Editing a nanobody against a MarR family regulator

The target is a MarR family EPS-associated transcriptional regulator from Betaproteobacteria, possibly a single domain of it: MAYCVQSLNAGAALDSISAEETHLRVLRLIEVNPEMSQRELAEALGVSLGKTNYCLKALLDRGLIKVQNFRNSKNKAAYAYYLTPEGMRRKAGLTAGFLKRKIAEYQLLKREIELLKAEAGRMTDTET

The starting nanobody, numbered sequentially along its chain: QVQLVESGGGLVQAGGSLRLSCAASGITFSDSAMAWYRQDPGKQRALVARIFRSGTTSYDDSVKGRFTISRDNAKNTVHLQMNSLKPEDTAVYYCNAIATEFVFAYWGQGTQVTVSS

This is the structural model for those sequences.
């Protein structure tokens, strides 16, 4: 299973795809909302805080993201995540893989719709 | 196609109230994080309030206690109740959605809020 979801007993190929999609989701969330806390990221991902923490730690350890500490306008400690150049390259690669899989899904769905159209057309011919 | 349509903006006196609404279609609304952003002329959009699928909320400090974000999953709407309005709240307010599955961000066209002294 993906390093973010280690307790599941899914097959290795499905685990790899799920892990890559989870990486992409986290990287995209950070890019769009760099100031989300770990709790807010967990909420946005729809997963536990623990799983979110594992994902963030793995991305940090791999050098794909970094933390920028600062003081906000209320002089409170704050932080933001941001993608490193390696993180941007990884996001680009994950996006390409994701796009390839979605194109394949679309083509399969298109073929299924064509089969349904043919079935509906035969029913119309029967009526005539 | 995803659509976010804002309403409820307008002109109001300082100290007054407005209720912004955003109707969403073409997304799985109950799984989406919804937010309101504001944009001042020449500035980037800034977060005002966010509500997650769980109902958990987050607010910019400048609006805490005055603004309340809420969602109605049955009607696919998110609302921003804006009380005790100040002239500095004048901005274009945008509805934002982040679809959870693939993290696409969607934006409405914005609604003008003008608070007169």
């Amino acid at each position: 299973m993906a390093y973010c979801v280690q307790s599941l007993n899914a097959g290795a190929a499905l685990d790899s795809i799920s892990a890559e999609e989870t990486h992409l989701r986290v990287l995209r969330l950070i890019e769009v909302n760099p100031e989300m806390s770990q709790r807010e990221l967990a909420e946005a991902l729809g997963v536990s805080l623990g799983k979110t923490n594992y994902c963030l730690k793995a991305l940090l350890d791999r050098g794909l993201i970094k933390v920028q500490n600062f003081r906000n306008s209320k002089n409170k400690a704050a932080y933001a995540y941001y993608l490193t150049p390696e993180g941007m390259r990884r996001k680009a690669g994950l996006t390409a893989g994701f796009l390839k899989r979605k194109i394949a899904e679309y083509q399969l769905l298109k073929r299924e719709i064509e089969l349904l159209k043919a079935e509906a057309g035969r029913m119309t011919d029967t009526e005539t | 196609q995803v659509q976010l349509v804002e309403s409820g903006g307008g002109l109001v006196q300082a100290g007054g109230s407005l209720r912004l609404s955003c109707a969403a279609s073409g997304i799985t609304f109950s799984d989406s994080a919804m937010a309101w952003y504001r944009q001042d002329p020449g500035k980037q959009r800034a977060l005002v309030a966010r509500i997650f699928r769980s109902g958990t909320t987050s607010y910019d400090d400048s609006v805490k206690g005055r603004f309340t974000i809420s969602r109605d999953n049955a009607k696919n709407t998110v609302h921003l109740q804006m009380n005790s309005l100040k002239p500095e709240d004048t901005a274009v307010y945008y509805c934002n959605a982040i679809a959870t599955e693939f993290v696409f961000a969607y934006w409405g066209q914005g609604t003008q809020v003008t608070v007169s002294s």

All structures and binding outcomes here are computer predictions, not measurements.

Problem 1. Is the target predicted to be bound less tightly after Phe102Val, in the binder's CDR3?

Solution. Yes, less tightly. Phe102 lies against the target's Phe98 and Lys102. Valine keeps the backbone hydrogen bond to target Arg28 and still touches Phe98, but no longer reaches Lys102. New contacts elsewhere with target Glu35 and Val32 do not compensate, suggesting that the ring's broad surface matters. The starting sequence remains the working design.

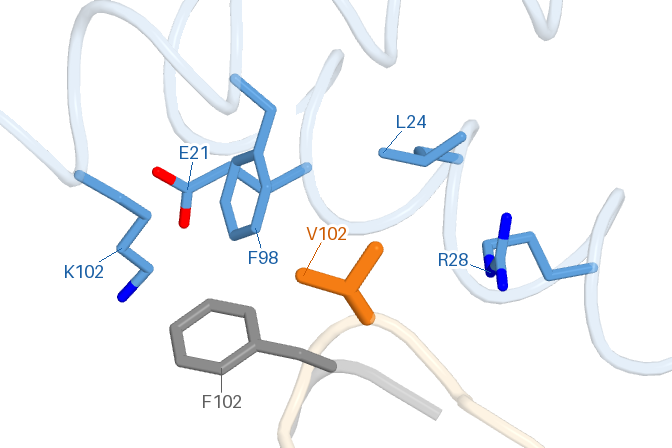
Phe102Val, with the old side chain gray, the new one orange, and target residues including Arg28, Phe98 and Lys102 blue. The close-ups each come from a single predicted structure, whose polar contacts are dashed; only those that persist from model to model count as bonds in the text.

Problem 2. Where does the Thr56Tyr variant, edited in CDR2, land relative to the working design?

Solution. Above it in predicted binding. Thr56 touches and hydrogen-bonds to target Glu43. Tyrosine gives up the bond but rests against both Glu43 and Arg39, while framework Asp61 loses contact with target Lys74. A ring can cover the carbon stems of charged side chains, which may help, though the contacts do not establish the cause. Thr56Tyr is carried forward.

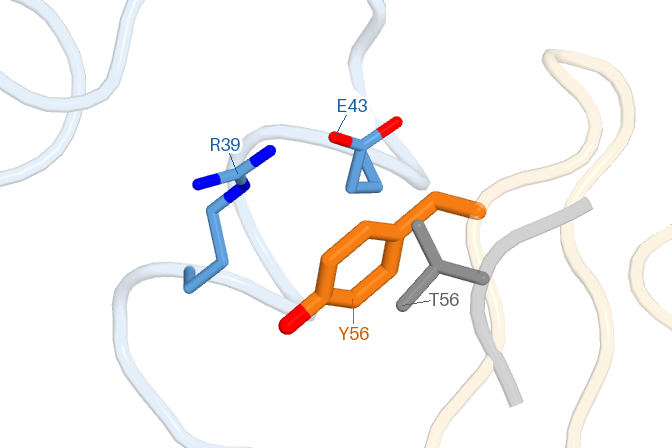
Thr56Tyr beside target Arg39 and Glu43.

Problem 3. Is predicted binding diminished by Tyr56Pro at the same position?

Solution. Yes, diminished. Proline still touches target Glu43 but loses Arg39, and binder Asp61 regains target Lys74. Proline offers neither a long reach nor a hydrogen-bond donor, and its constraint on the backbone may also suit this loop poorly. Tyr56 stays.

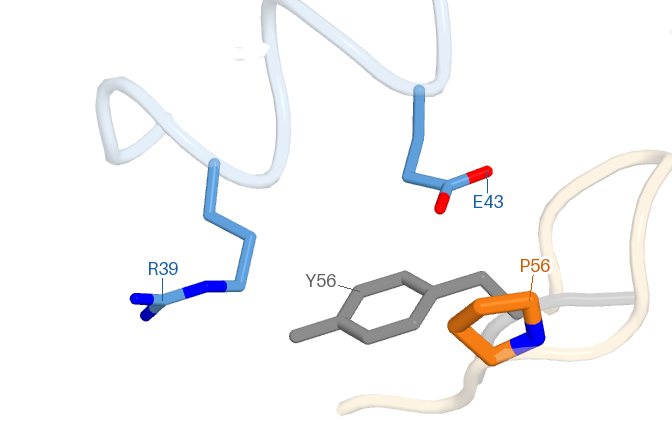
Tyr56Pro with target Arg39 and Glu43.

Problem 4. Does Arg53Gln, in CDR2, tend to improve or spoil predicted binding?

Solution. It tends to improve it. Arg53 only grazes target Ala44, Leu45 and Gly46, and glutamine only grazes Glu43 and Ala44. Such faint contacts do not explain the gain. Possibly a smaller, uncharged side chain is easier to accommodate beside the end of this target helix. Arg53Gln joins the working design.

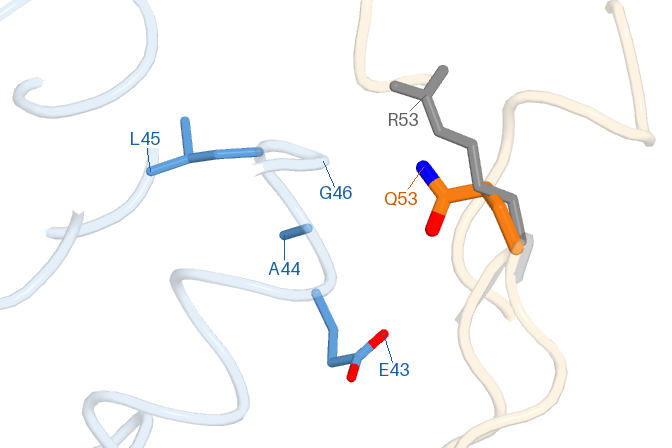
Arg53Gln near target Glu43, Ala44, Leu45 and Gly46.

Problem 5. Might the Ser58Arg variant, also edited in CDR2, be expected to bind more poorly?

Solution. No; binding should be similar. Ser58 hydrogen-bonds to target Glu40, whereas arginine lies against it and forms a salt bridge. Elsewhere, binder Ile98 gains contact with target Leu29, and binder Thr100 bonds to the backbone of target Ala44. The charge pair may only just repay the cost of shedding water and immobilizing a long side chain. Ser58 is retained.

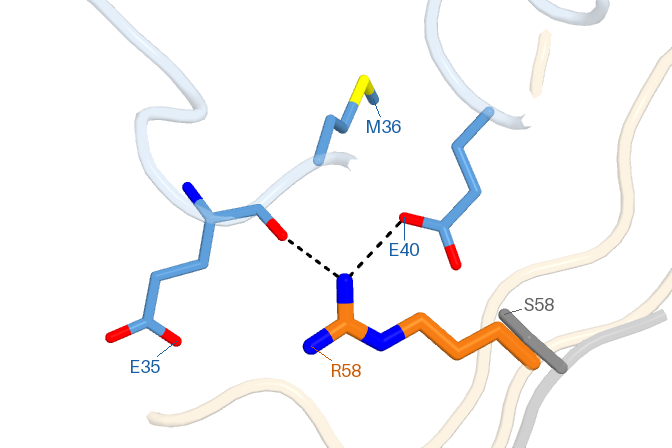
Ser58Arg with target Glu35, Met36 and Glu40.

Problem 6. What does Thr100Met, in CDR3, do to predicted affinity?

Solution. It raises it. Thr100 contributes a hydrogen bond from its backbone to target Arg25. Methionine keeps this and also settles against target Leu29, Ala44 and Leu45, while binder Ile98 picks up Leu29. A flexible, nonpolar side chain seems to fill a hydrophobic patch that threonine leaves uncovered. Thr100Met enters the working design.

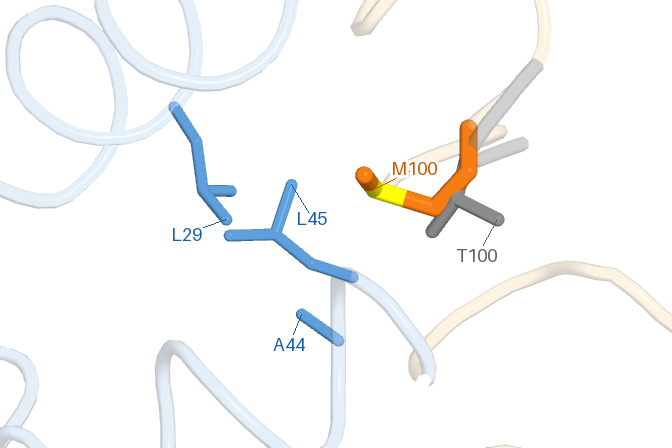
Thr100Met among target Leu29, Ala44 and Leu45.

Problem 7. Will the modelled grip on the target be looser after Val103Leu, in CDR3?

Solution. Yes, looser. Both residues touch target Arg25, Arg28 and Leu29 and make a backbone hydrogen bond to Arg28. The losses lie elsewhere: binder Ile98 and Met100 part from target Leu29, and framework Tyr37 loses its hydrogen bond to target Asn33. The extra carbon may push neighboring residues off the target. Val103 stays.

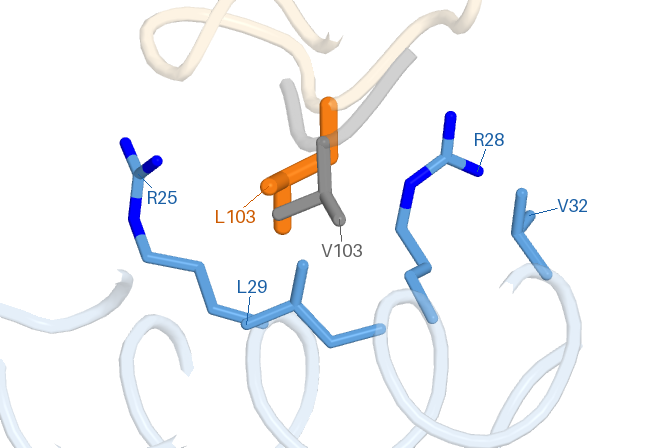
Val103Leu against target Arg25, Arg28, Leu29 and Val32.

Problem 8. Where does Ser58Lys, in CDR2, place the binder relative to the working design?

Solution. On par in predicted binding. Like arginine, lysine replaces the serine's hydrogen bond to target Glu40 with close contact and a salt bridge. Two positive residues giving the same outcome suggest that a small polar partner already serves this glutamate adequately. The working design keeps Ser58.

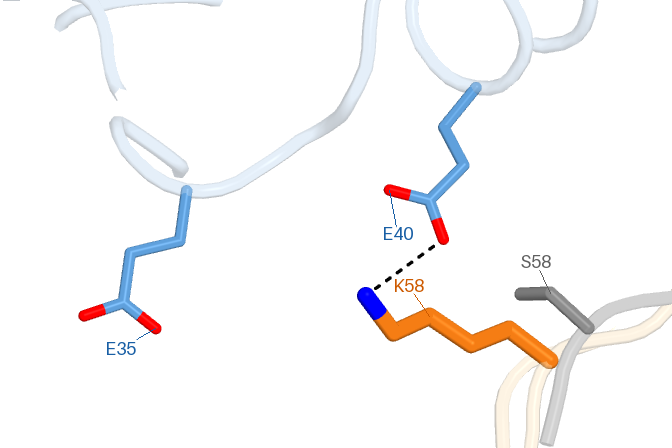
Ser58Lys with target Glu35 and Glu40.

Problem 9. Is computed binding diminished in the Phe102Asn variant, edited in CDR3?

Solution. Yes, greatly diminished. Asparagine preserves the backbone bond to target Arg28 but touches neither Phe98 nor Lys102. Binder Phe104 gains contact with Arg28, while the binder's Tyr37 and Met100 lose target Asn33 and Leu45, respectively. Together with the valine step, this suggests that the site needs a large nonpolar surface. Phe102 remains.

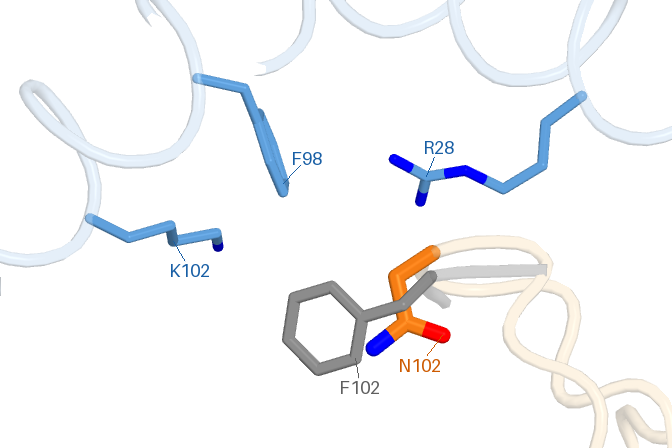
Phe102Asn with target Arg28, Phe98 and Lys102.

Problem 10. Does the model suggest that Gln53Met, in CDR2, improves or spoils binding?

Solution. It seems to do neither. In the current working design, Gln53 hydrogen-bonds to the backbone of target Ala44. Methionine simply leans on Ala44, and binder Met100 loses target Leu45. The hydrogen bond thus looks replaceable, and the earlier gain here may owe more to removing arginine than to adding glutamine. Gln53 is kept.

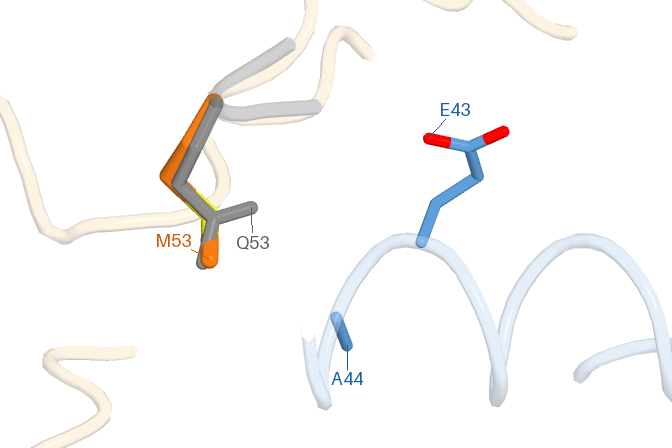
Gln53Met beside target Glu43 and Ala44.

Problem 11. Should poorer binding be expected from Phe52Met, in CDR2?

Solution. Yes, poorer binding is expected. Phe52 spans target Met36, Glu40, Glu43 and Ala44, and methionine holds all but Met36. Binder Arg50 gains contact and a salt bridge with target Glu40, while binder Met100 loses target Leu45. A flat, rigid ring probably covers this helix face better than a flexible chain. Phe52 stays.

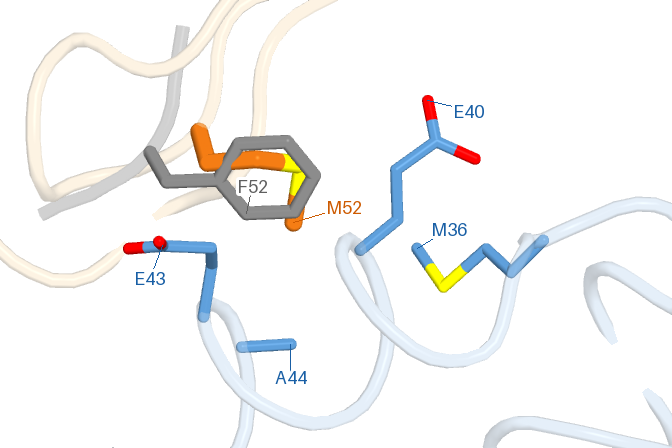
Phe52Met against target Met36, Glu40, Glu43 and Ala44.

Problem 12. What does Phe52Leu, at that same position, do to modelled affinity?

Solution. It reduces it sharply. Leucine also keeps target Glu40, Glu43 and Ala44 while missing Met36. Again binder Arg50 pairs with Glu40, and binder Met100 leaves target Leu45. The contacts do not explain why leucine fares worse than methionine, but both steps suggest that being hydrophobic is not enough here. The working design retains Phe52.

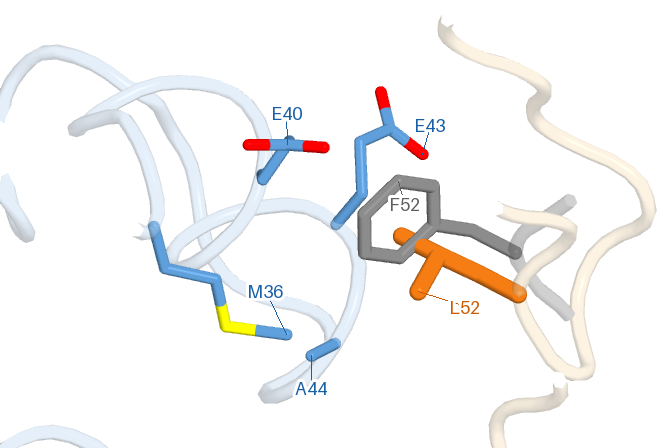
Phe52Leu with target Met36, Glu40, Glu43 and Ala44.

Problem 13. Is the target expected to be held less tightly after Met100Tyr, in CDR3?

Solution. Yes, far less tightly. Tyrosine touches target Arg25, Ala44 and Leu45 and hydrogen-bonds to the backbone of Leu45. However, it loses methionine's contact with Leu29 and the backbone bond to Arg25. The stiff ring may be unable to fit the patch without displacing the loop. Met100 remains.

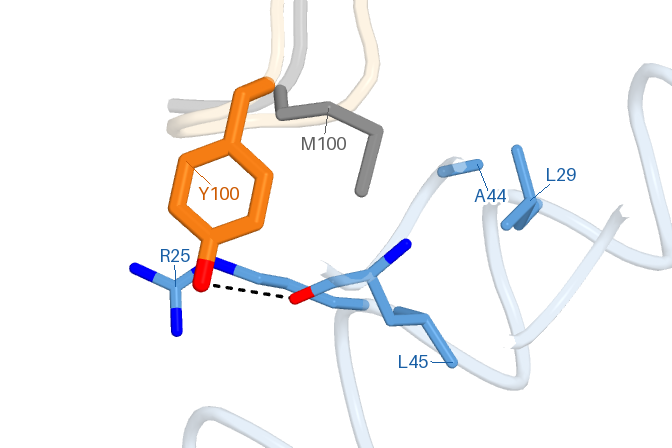
Met100Tyr among target Arg25, Leu29, Ala44 and Leu45.

Problem 14. Where does the Tyr56Asn variant, edited in CDR2, stand relative to the working design?

Solution. On par, according to the prediction. Asparagine loses target Arg39 but touches and hydrogen-bonds to Glu43. Binder Arg50 loses its bond to target Asn33, and binder Phe52 slips off target Met36. Neither a ring at 56 nor the Phe52 contact with Met36 therefore seems indispensable. Threonine makes similar contacts to asparagine, so these do not explain why only asparagine matches tyrosine. Tyr56 is kept.

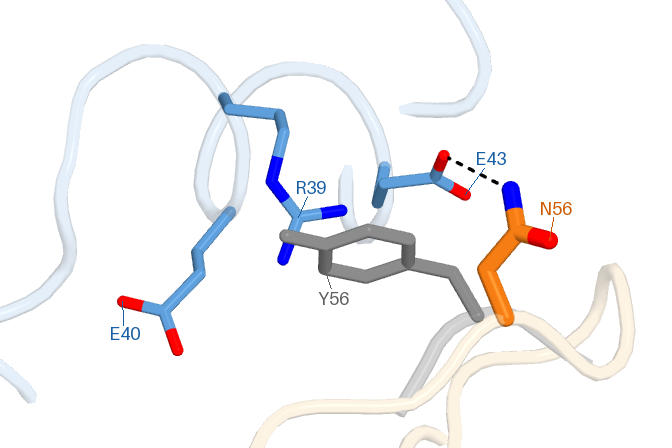
Tyr56Asn with target Arg39, Glu40 and Glu43.

Problem 15. Is predicted binding diminished by Ser54Pro, in CDR2?

Solution. Yes, severely. Ser54 hydrogen-bonds to target Glu43. The proline variant cannot be placed reliably on the target, so its contacts are unknown. Proline removes the hydroxyl and the backbone NH and may distort the loop, and this step cannot separate those effects. Ser54 stays.

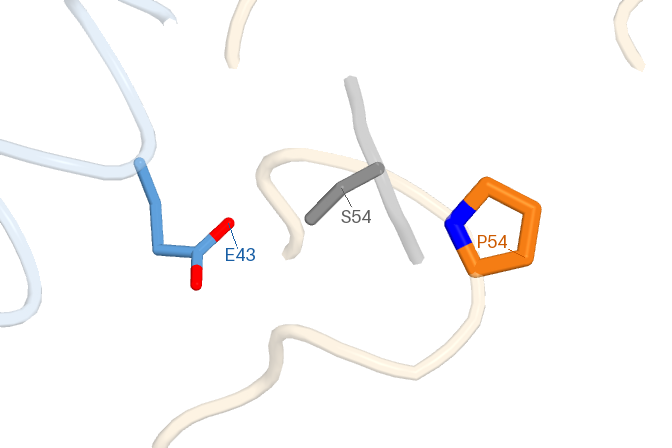
Ser54Pro, laid onto the earlier design's pose, beside target Glu43.

The best design overall carries Arg53Gln, Thr56Tyr and Thr100Met. It is predicted to bind far better than the starting nanobody, with moderate confidence in the modelled interface.

Its sequence is: QVQLVESGGGLVQAGGSLRLSCAASGITFSDSAMAWYRQDPGKQRALVARIFQSGYTSYDDSVKGRFTISRDNAKNTVHLQMNSLKPEDTAVYYCNAIAMEFVFAYWGQGTQVTVSS

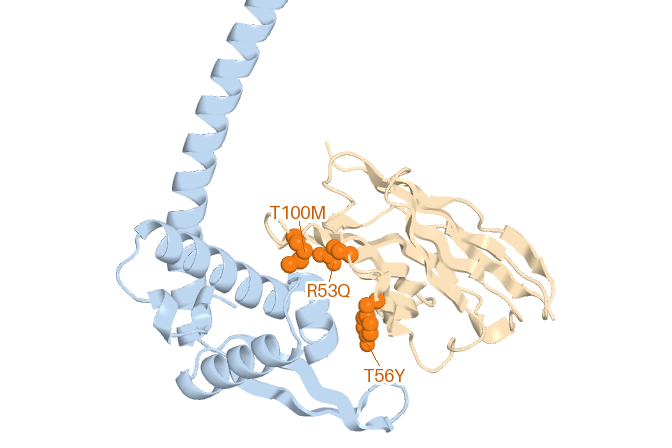
The final complex, with the target pale blue, the binder pale orange and the side chains that differ from the start as orange spheres.

The predictions favor a binder that covers the target's helices with closely fitted side chains. In CDR3, they favor phenylalanine at 102 against target Phe98 and Lys102, compact valine at 103 against Arg25, Arg28 and Leu29, and flexible methionine at 100 across Leu29, Ala44 and Leu45. This loop's backbone also hydrogen-bonds to target Arg25 and Arg28.

In CDR2, they favor phenylalanine at 52 over the target surface around Glu40, Glu43 and Ala44, with serine at 54 bonding to Glu43. Other binder positions allow more choice: glutamine or methionine at 53, tyrosine or asparagine at 56, and serine, arginine or lysine at 58, where a salt bridge brings no predicted gain.

The predictions argue against replacing either phenylalanine with a smaller or nonaromatic residue, enlarging Val103, and putting tyrosine at 100, arginine at 53, or proline at 54 or 56.